# Mutating a minibinder against a HicA family toxin

The target is a type II toxin-antitoxin system HicA family toxin from Helicobacter winghamensis.

Target sequence: MQRVSKKAIRNLCESLKLDFIENKAFLKRGGQFIVYKEPQGRMPQYKDALFLSNSLKSIFYFLEAKLKEKLRKETQKEADLYVKQYLQKRAEAKERQKAFKQSKNYQPSFIF

Starting binder: SDEELEKIVRKIFSSVKNIDNFEKLMAYLTIYAEKMSPENAARLFRIFFNALRKRKEEAAKAS

Structure prediction before any mutation:
């Protein structure tokens, strides 16, 4: 894991719609590597950072945690939607089948 | 059991060449879901989406 690449970090940032900046001038402030919430069309400010570190490994773990949480939420929403739609569709098919069987057996015997 | 459902999910992914073909994945998933109780079908869908999530995580890191 000591071979964390900047390419991997940039790929994660792309997936998360985040921006990754390297500036050695911020080394003494603990921010040689900086992640911002939105792509910067302006000069980045130190105060706007979502996460900063002198360690690429720390940046990678921050981004990985963000990706896992994002995908977990999206997957839960998708699963809940498809489960709901499928069970509703299946229940509706069962009701149509039940109604069809009742229409074919229209002359029931009465129980006294 | 979850183990049997996980085997079914792995079979579905092996049957579909392109994991981006979501429509085909869902078609196979529905075929299996129709053969089980509503409770097990719901569990199958959740296990499927978890497996899909893990594949998306790996793809995002590899590209």
């Amino acid at each position: 894991m000591q071979r964390v690449s900047k390419k991997a970090i940039r790929n994660l940032c792309e997936s998360l719609k985040l921006d990754f900046i390297e500036n050695k001038a911020f080394l003494k402030r603990g921010g040689q590597f900086i992640v911002y919430k939105e792509p910067q069309g302006r000069m980045p400010q130190y105060k706007d950072a979502l996460f900063l570190s002198n360690s690429l490994k720390s940046i990678f773990y921050f981004l990985e945690a963000k990706l896992k949480e994002k995908l977990r939420k999206e997957t839960q929403k998708e699963a809940d939607l498809y489960v709901k739609q499928y069970l509703q569709k299946r229940a509706e098919a069962k009701e149509r089948q039940k109604a069809f069987k009742q229409s074919k057996n229209y002359q029931p015997s009465f129980i006294f | 059991s979850d183990e049997e459902l996980e085997k079914i999910v792995r079979k579905i992914f092996s049957s579909v060449k392109n994991i981006d073909n979501f429509e085909k994945l869902m078609a196979y998933l529905t075929i299996y879901a129709e053969k089980m109780s509503p409770e097990n079908a719901a569990r199958l869908f959740r296990i499927f989406f978890n497996a899909l999530r893990k594949r998306k995580e790996e793809a995002a890191k590899a590209s």

Every structure and binding outcome here comes from computation rather than experiment.

## Trial 1

The binder's Phe22, resting on target Tyr82, becomes Trp, and Ala60, against target Leu67, becomes Glu. Predicted binding is sharply down. Neither new residue keeps a steady contact, and the binder's Glu57 and Lys61 lose theirs too. A charge beside greasy Leu67 may unsettle this end of the helix. The starting design remains the current lead.

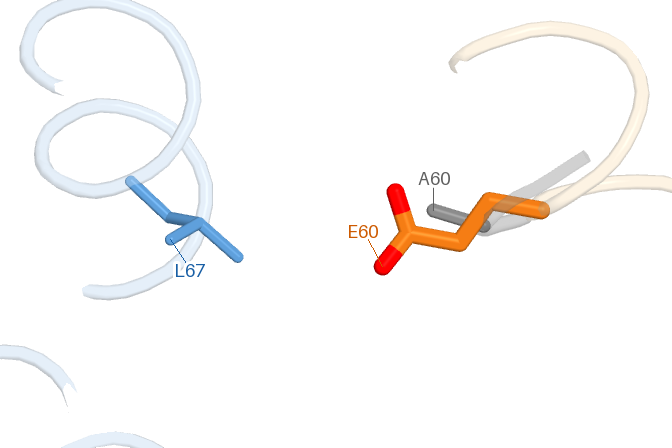
Ala60 to Glu near Leu67, with the old binder laid onto the new pose (old side chain gray, new orange, target residues blue). These views use one predicted model apiece and draw its polar contacts as dashes; only those that persist from model to model count as bonds in the text.

## Trial 2

Phe22, on target Tyr82, becomes Met, as does Lys61, which forms a salt bridge with target Glu64. The pair is predicted to be neutral and is not kept. Met22 finds no steady partner, while Met61 lies against the target's Glu64 and Leu67, perhaps replacing charge attraction with nonpolar contact.

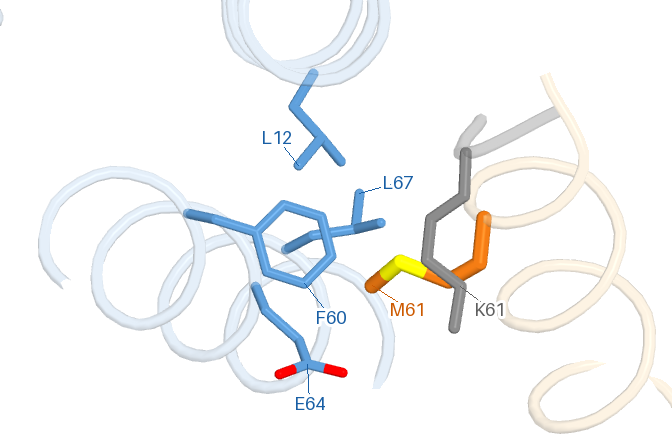
Lys61 to Met, with target Leu12, Phe60, Glu64 and Leu67.

## Trial 3

Pro38, against target Arg90, becomes Asp, and Lys61, paired with target Glu64, becomes Val. We can expect steady binding, so the current lead stays. Asp38 forms salt bridges with the target's Arg90 and Lys94, and Val61 meets its Phe60 and Glu64. The binder's Glu34 loses some of its hold on target Tyr86, which may offset those gains.

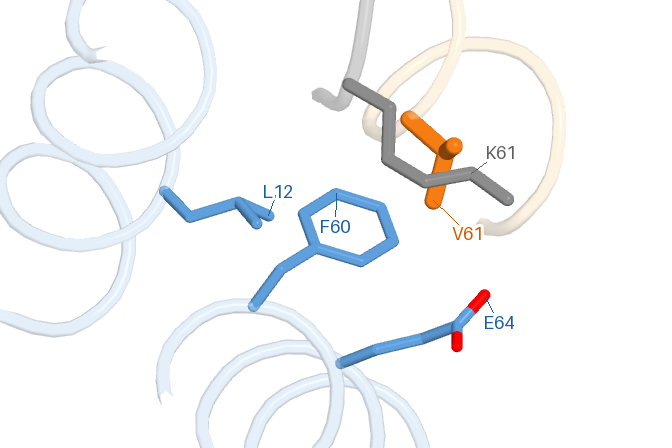
Lys61 to Val, with target Leu12, Phe60 and Glu64.

## Trial 4

Phe22, on target Tyr82, becomes Asp, and Lys56, which only grazes target Leu71 and Glu78, becomes Leu. This is probably a much worse binder, and it is dropped. It has no reliable modelled placement, so contacts cannot explain the result.

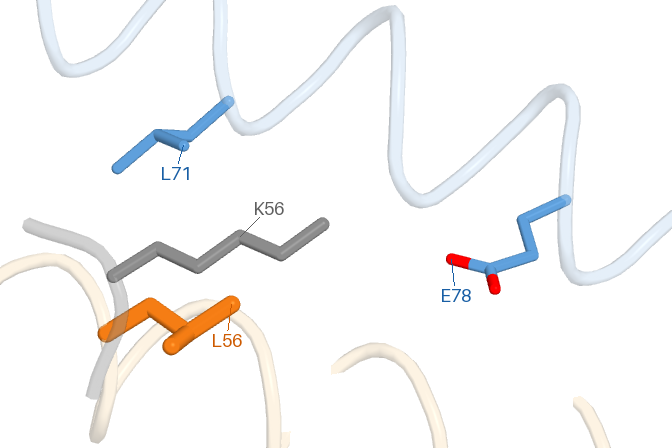
Lys56 to Leu, with target Leu71 and Glu78.

## Trial 5

Arg46, salt-bridged to target Asp80, becomes Tyr, and Ala60, against target Leu67, becomes Gln. The variant is modelled to bind about as well as the current lead, which stays. Tyr46 hydrogen-bonds to the target's Asp80 and covers its Ala79 and Val83, plausibly making up for the salt bridge. Gln60 hardly reaches Leu67.

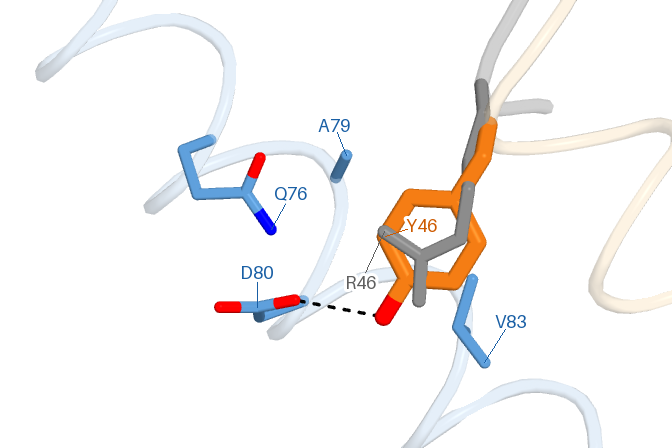
Arg46 to Tyr, with target Gln76, Ala79, Asp80 and Val83.

## Trial 6

Leu replaces both Phe22, on target Tyr82, and Ala41, which brushes target Tyr86 and Arg90. Predicted binding is greatly weakened, and both mutations are discarded. No trustworthy complex emerges. Position 41 may lack room for Leu, though either change could be responsible.

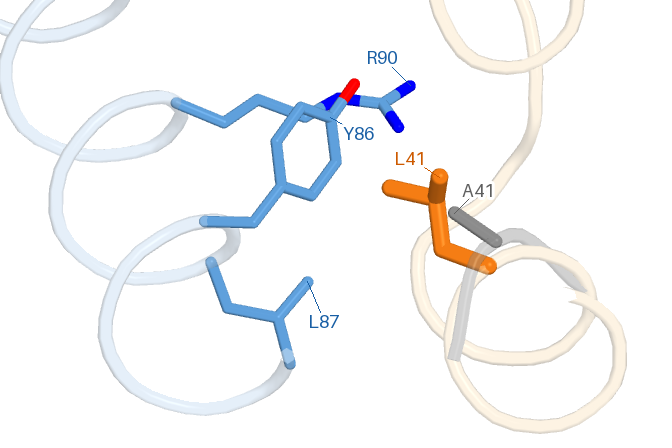
Ala41 to Leu near target Tyr86, Leu87 and Arg90, with the variant laid onto the earlier design's pose.

## Trial 7

Arg53, stretched along target Leu71, Arg72 and Thr75, becomes Ala, and Lys61, paired with target Glu64, becomes Leu. The prediction is that binding goes down, so the current lead holds. Leu61 sits against the target's Glu64 and Leu67, but Ala53 reaches only Thr75. Losing arginine's long reach is a likely cost.

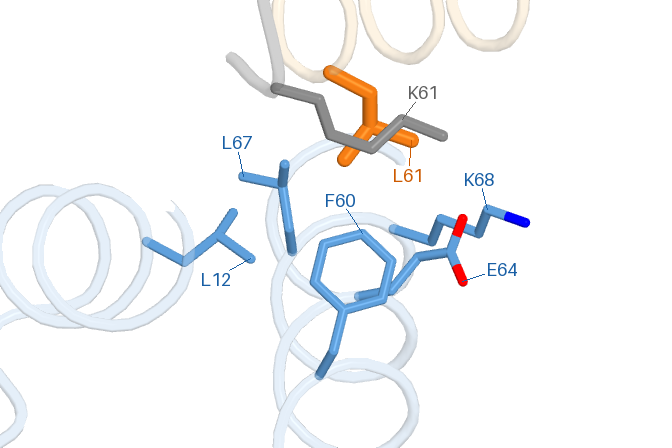
Lys61 to Leu, with target Leu12, Phe60, Glu64, Leu67 and Lys68.

## Trial 8

Pro38, against target Arg90, becomes Gly, and Lys61, paired with target Glu64, becomes Arg. For predicted binding, the pair is strongly detrimental, and it is dropped. Gly38 makes only faint contact, and the binder's Arg46 loses its salt bridge. Arg61 still pairs with Glu64 but sits near the target's positive Lys68. Repulsion there and a floppier helix start at glycine could both contribute.

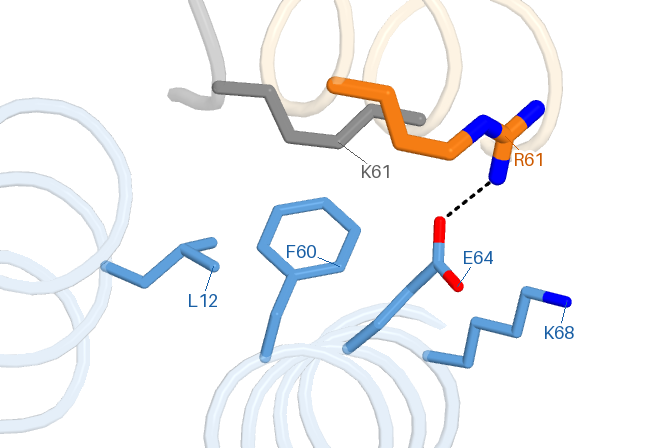
Lys61 to Arg, with target Leu12, Phe60, Glu64 and Lys68.

## Trial 9

Phe49, spanning target Thr75, Glu78, Ala79 and Tyr82, becomes Thr, and Arg53, along target Leu71, Arg72 and Thr75, becomes Phe. We can expect far looser binding, and neither is kept. The binder's placement becomes uncertain. Small, polar Thr probably cannot cover the surface that the ring did, though Phe53 may also fit poorly.

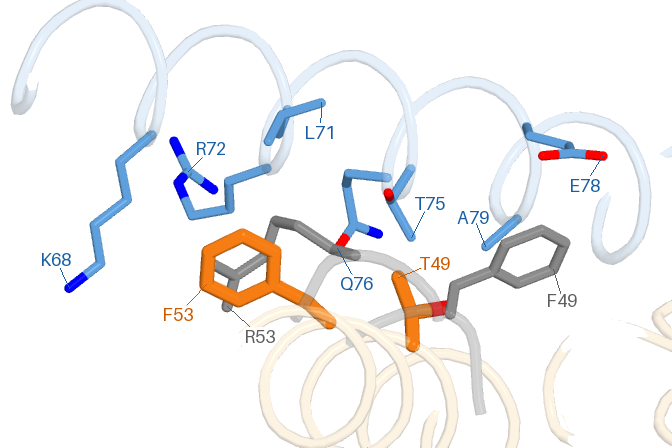
Arg53 to Phe and Phe49 to Thr, with target Lys68, Leu71, Arg72, Thr75, Gln76, Glu78 and Ala79.

## Trial 10

Arg53, along target Leu71, Arg72 and Thr75, becomes Leu, and Ala62, just brushing target Asn11, becomes Val. This is probably a far poorer binder, so the starting design still leads. With no dependable model of the complex, the cause is unclear.

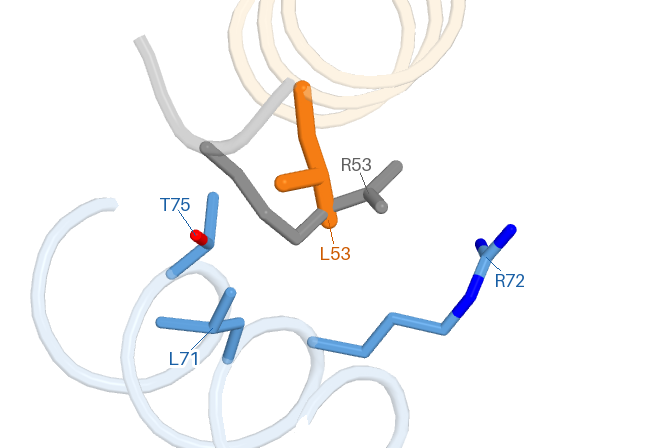
Arg53 to Leu, with target Leu71, Arg72 and Thr75.

## Trial 11

Glu34, which touches and hydrogen-bonds to target Tyr86, becomes Asp, and Lys56, grazing target Leu71 and Glu78, becomes Arg. The variant is predicted to bind better and becomes the current lead.

Asp34 keeps a hydrogen bond to Tyr86. Arg56 lies against the target's Leu71, hydrogen-bonds to Thr75 and forms a salt bridge with Glu78, a mixed patch that suits arginine's long stem and broad, charged tip. The binder's Leu29 and Thr30 also engage target Tyr82, and Phe22 shifts to Glu78, although Arg46 loses its salt bridge. Either mutation could drive the gain.

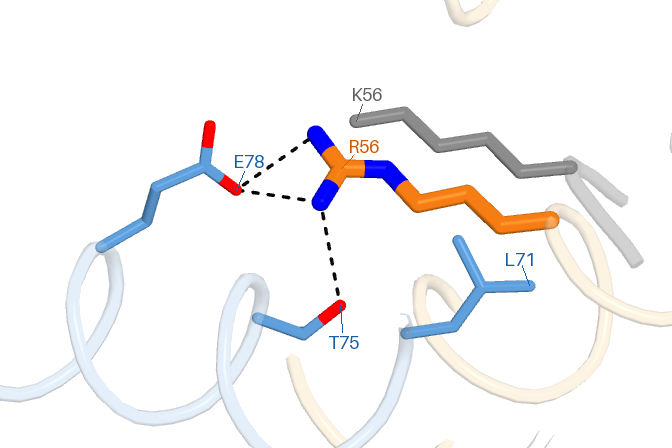
Lys56 to Arg, with target Leu71, Thr75 and Glu78.

## Trial 12

Phe22, now on target Glu78, becomes Trp, and Arg53, now along target Arg72 and Thr75, becomes Met. Predicted binding is essentially unchanged, and the current lead stays. Both new residues keep the old contacts, though the binder's Arg56 slips off target Leu71. Position 53 may depend more on a long, unbranched side chain than on charge.

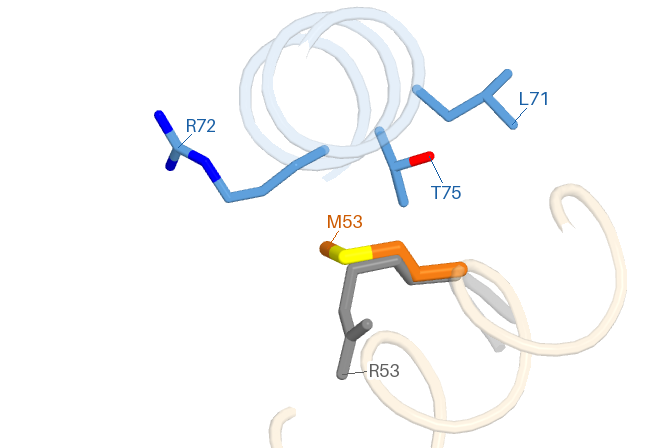
Arg53 to Met, with target Leu71, Arg72 and Thr75.

## Trial 13

Leu29, against target Tyr82, becomes Val, and Arg53, along target Arg72 and Thr75, again becomes Met. Computed binding is down, and the pair is dropped. Met53 holds its contacts, whereas Val29 loses steady touch with the target. Since Met53 was tolerated alongside Trp22, the shorter valine is the likelier cause.

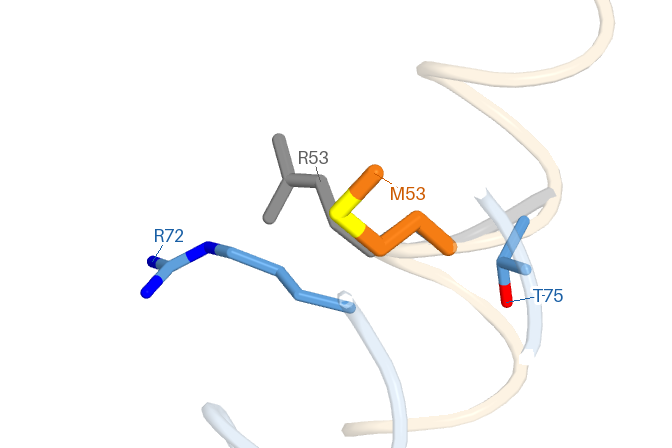
Arg53 to Met, with target Arg72 and Thr75.

## Trial 14

Phe22, on target Glu78, becomes Arg, and Leu29, against target Tyr82, becomes Tyr. The pair is predicted to be highly detrimental and is discarded. The binder finds no convincing position on the target. Crowding at position 29 is one possibility, and disruption by a charge at 22 is another.

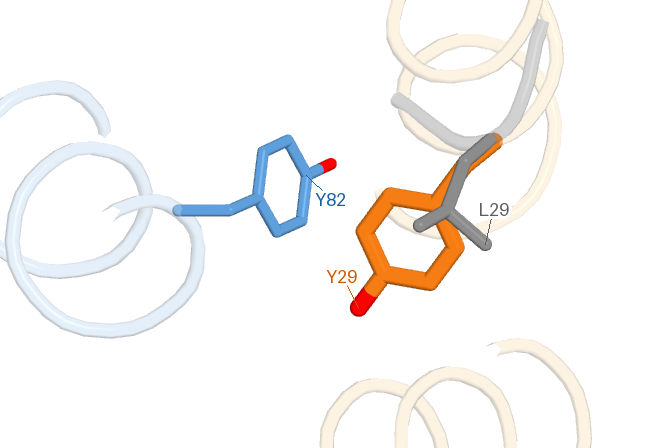
Leu29 to Tyr near target Tyr82, with the variant laid onto the earlier design's pose.

## Trial 15

Asp34, hydrogen-bonded to target Tyr86, reverts to Glu, and Phe49, across target Thr75, Ala79 and Tyr82, becomes His. We can expect much looser binding, so the current lead stands. Glu34 scarcely meets Tyr86, His49 loses Tyr82, and the binder's Ala33 and Met36 lose their backbone hydrogen bonds to target Arg90. The smaller, more polar ring may be a poor substitute for Phe, though the reversion could matter too.

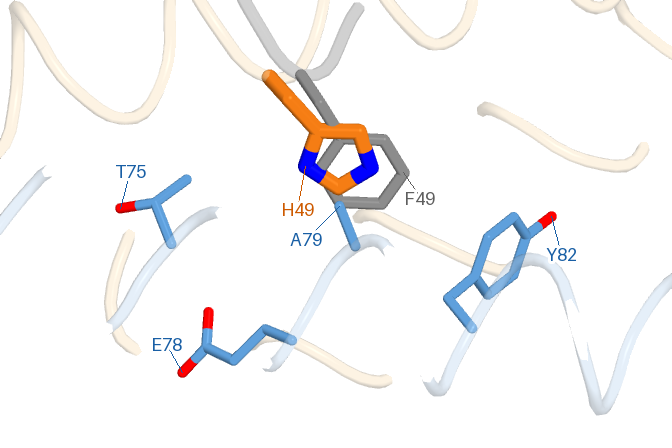
Phe49 to His, with target Thr75, Glu78, Ala79 and Tyr82.

## Trial 16

Met26, on target Tyr82, becomes Leu, and Glu57, against target Lys68 and Leu71, becomes Tyr. This is probably a neutral change, and it is not kept. Leu26 retains Tyr82, while Tyr57 adds the target's Leu67 and a hydrogen bond to Glu64. Arg46 regains its salt bridge, but the binder's Phe22, Leu29 and Thr30 lose contacts, so gains and losses may cancel.

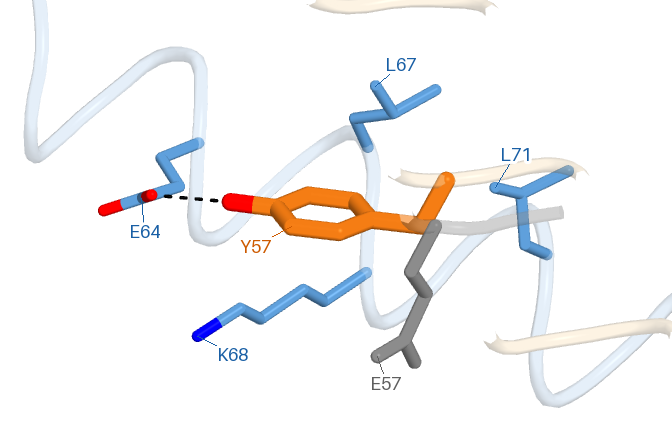
Glu57 to Tyr, with target Glu64, Leu67, Lys68 and Leu71.

## Trial 17

Pro38, against target Arg90, becomes Glu, and Lys61, paired with target Glu64, becomes Leu. Predicted binding is improved, and this variant becomes the current lead. Glu38 stays against Arg90 and adds a salt bridge to it. Leu61 trades its predecessor's salt bridge for contact with the target's Glu64 and nonpolar Leu67. Both look chemically well matched, but their contributions cannot be separated.

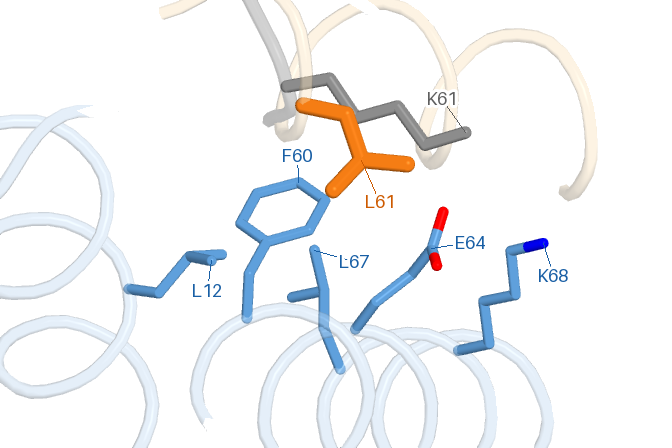
Lys61 to Leu, with target Leu12, Phe60, Glu64, Leu67 and Lys68.

## What this target wants

The best design carries Glu34 to Asp, Pro38 to Glu, Lys56 to Arg and Lys61 to Leu. It is predicted to bind far better than the starting design, with a confidently modelled interface.

Final binder: SDEELEKIVRKIFSSVKNIDNFEKLMAYLTIYADKMSEENAARLFRIFFNALRKRREEAALAS

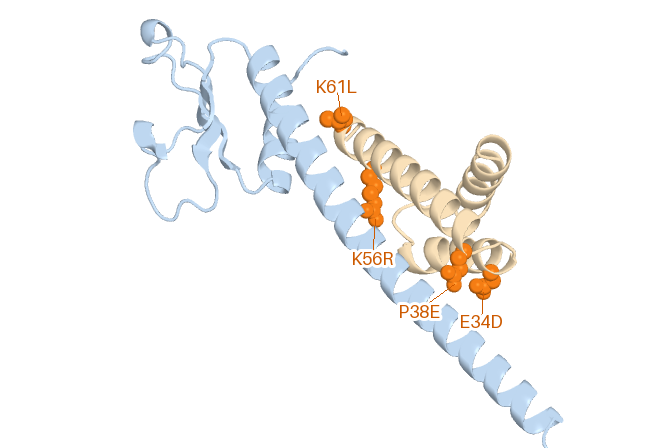
The final complex, with the target pale blue, the binder pale orange and the mutated side chains as orange spheres.

The predictions favor a nonpolar center around the target's Tyr82, Val83 and Tyr86, supplied by the binder's Met26, Leu29, Phe45 and Phe49. Beside it, they favor hydrogen bonds from Thr30 and Asp34 to the tyrosines, and Glu38 and the backbone of Ala33 and Met36 facing target Arg90.

Further along the binder, they favor Arg or Met at 53 and Arg at 56, which reaches the target's Leu71, Thr75 and Glu78. Ala60 and Leu61 give target Leu67 nonpolar partners, and an aromatic ring at 22 suits the edge near Glu78.

Because mutations came in pairs, the warnings are tentative. The predictions argue against Val or Tyr at 29, Gly at 38, added bulk at 41, smaller polar residues at 49, Ala, Leu or Phe at 53, and charge at 22 or 60.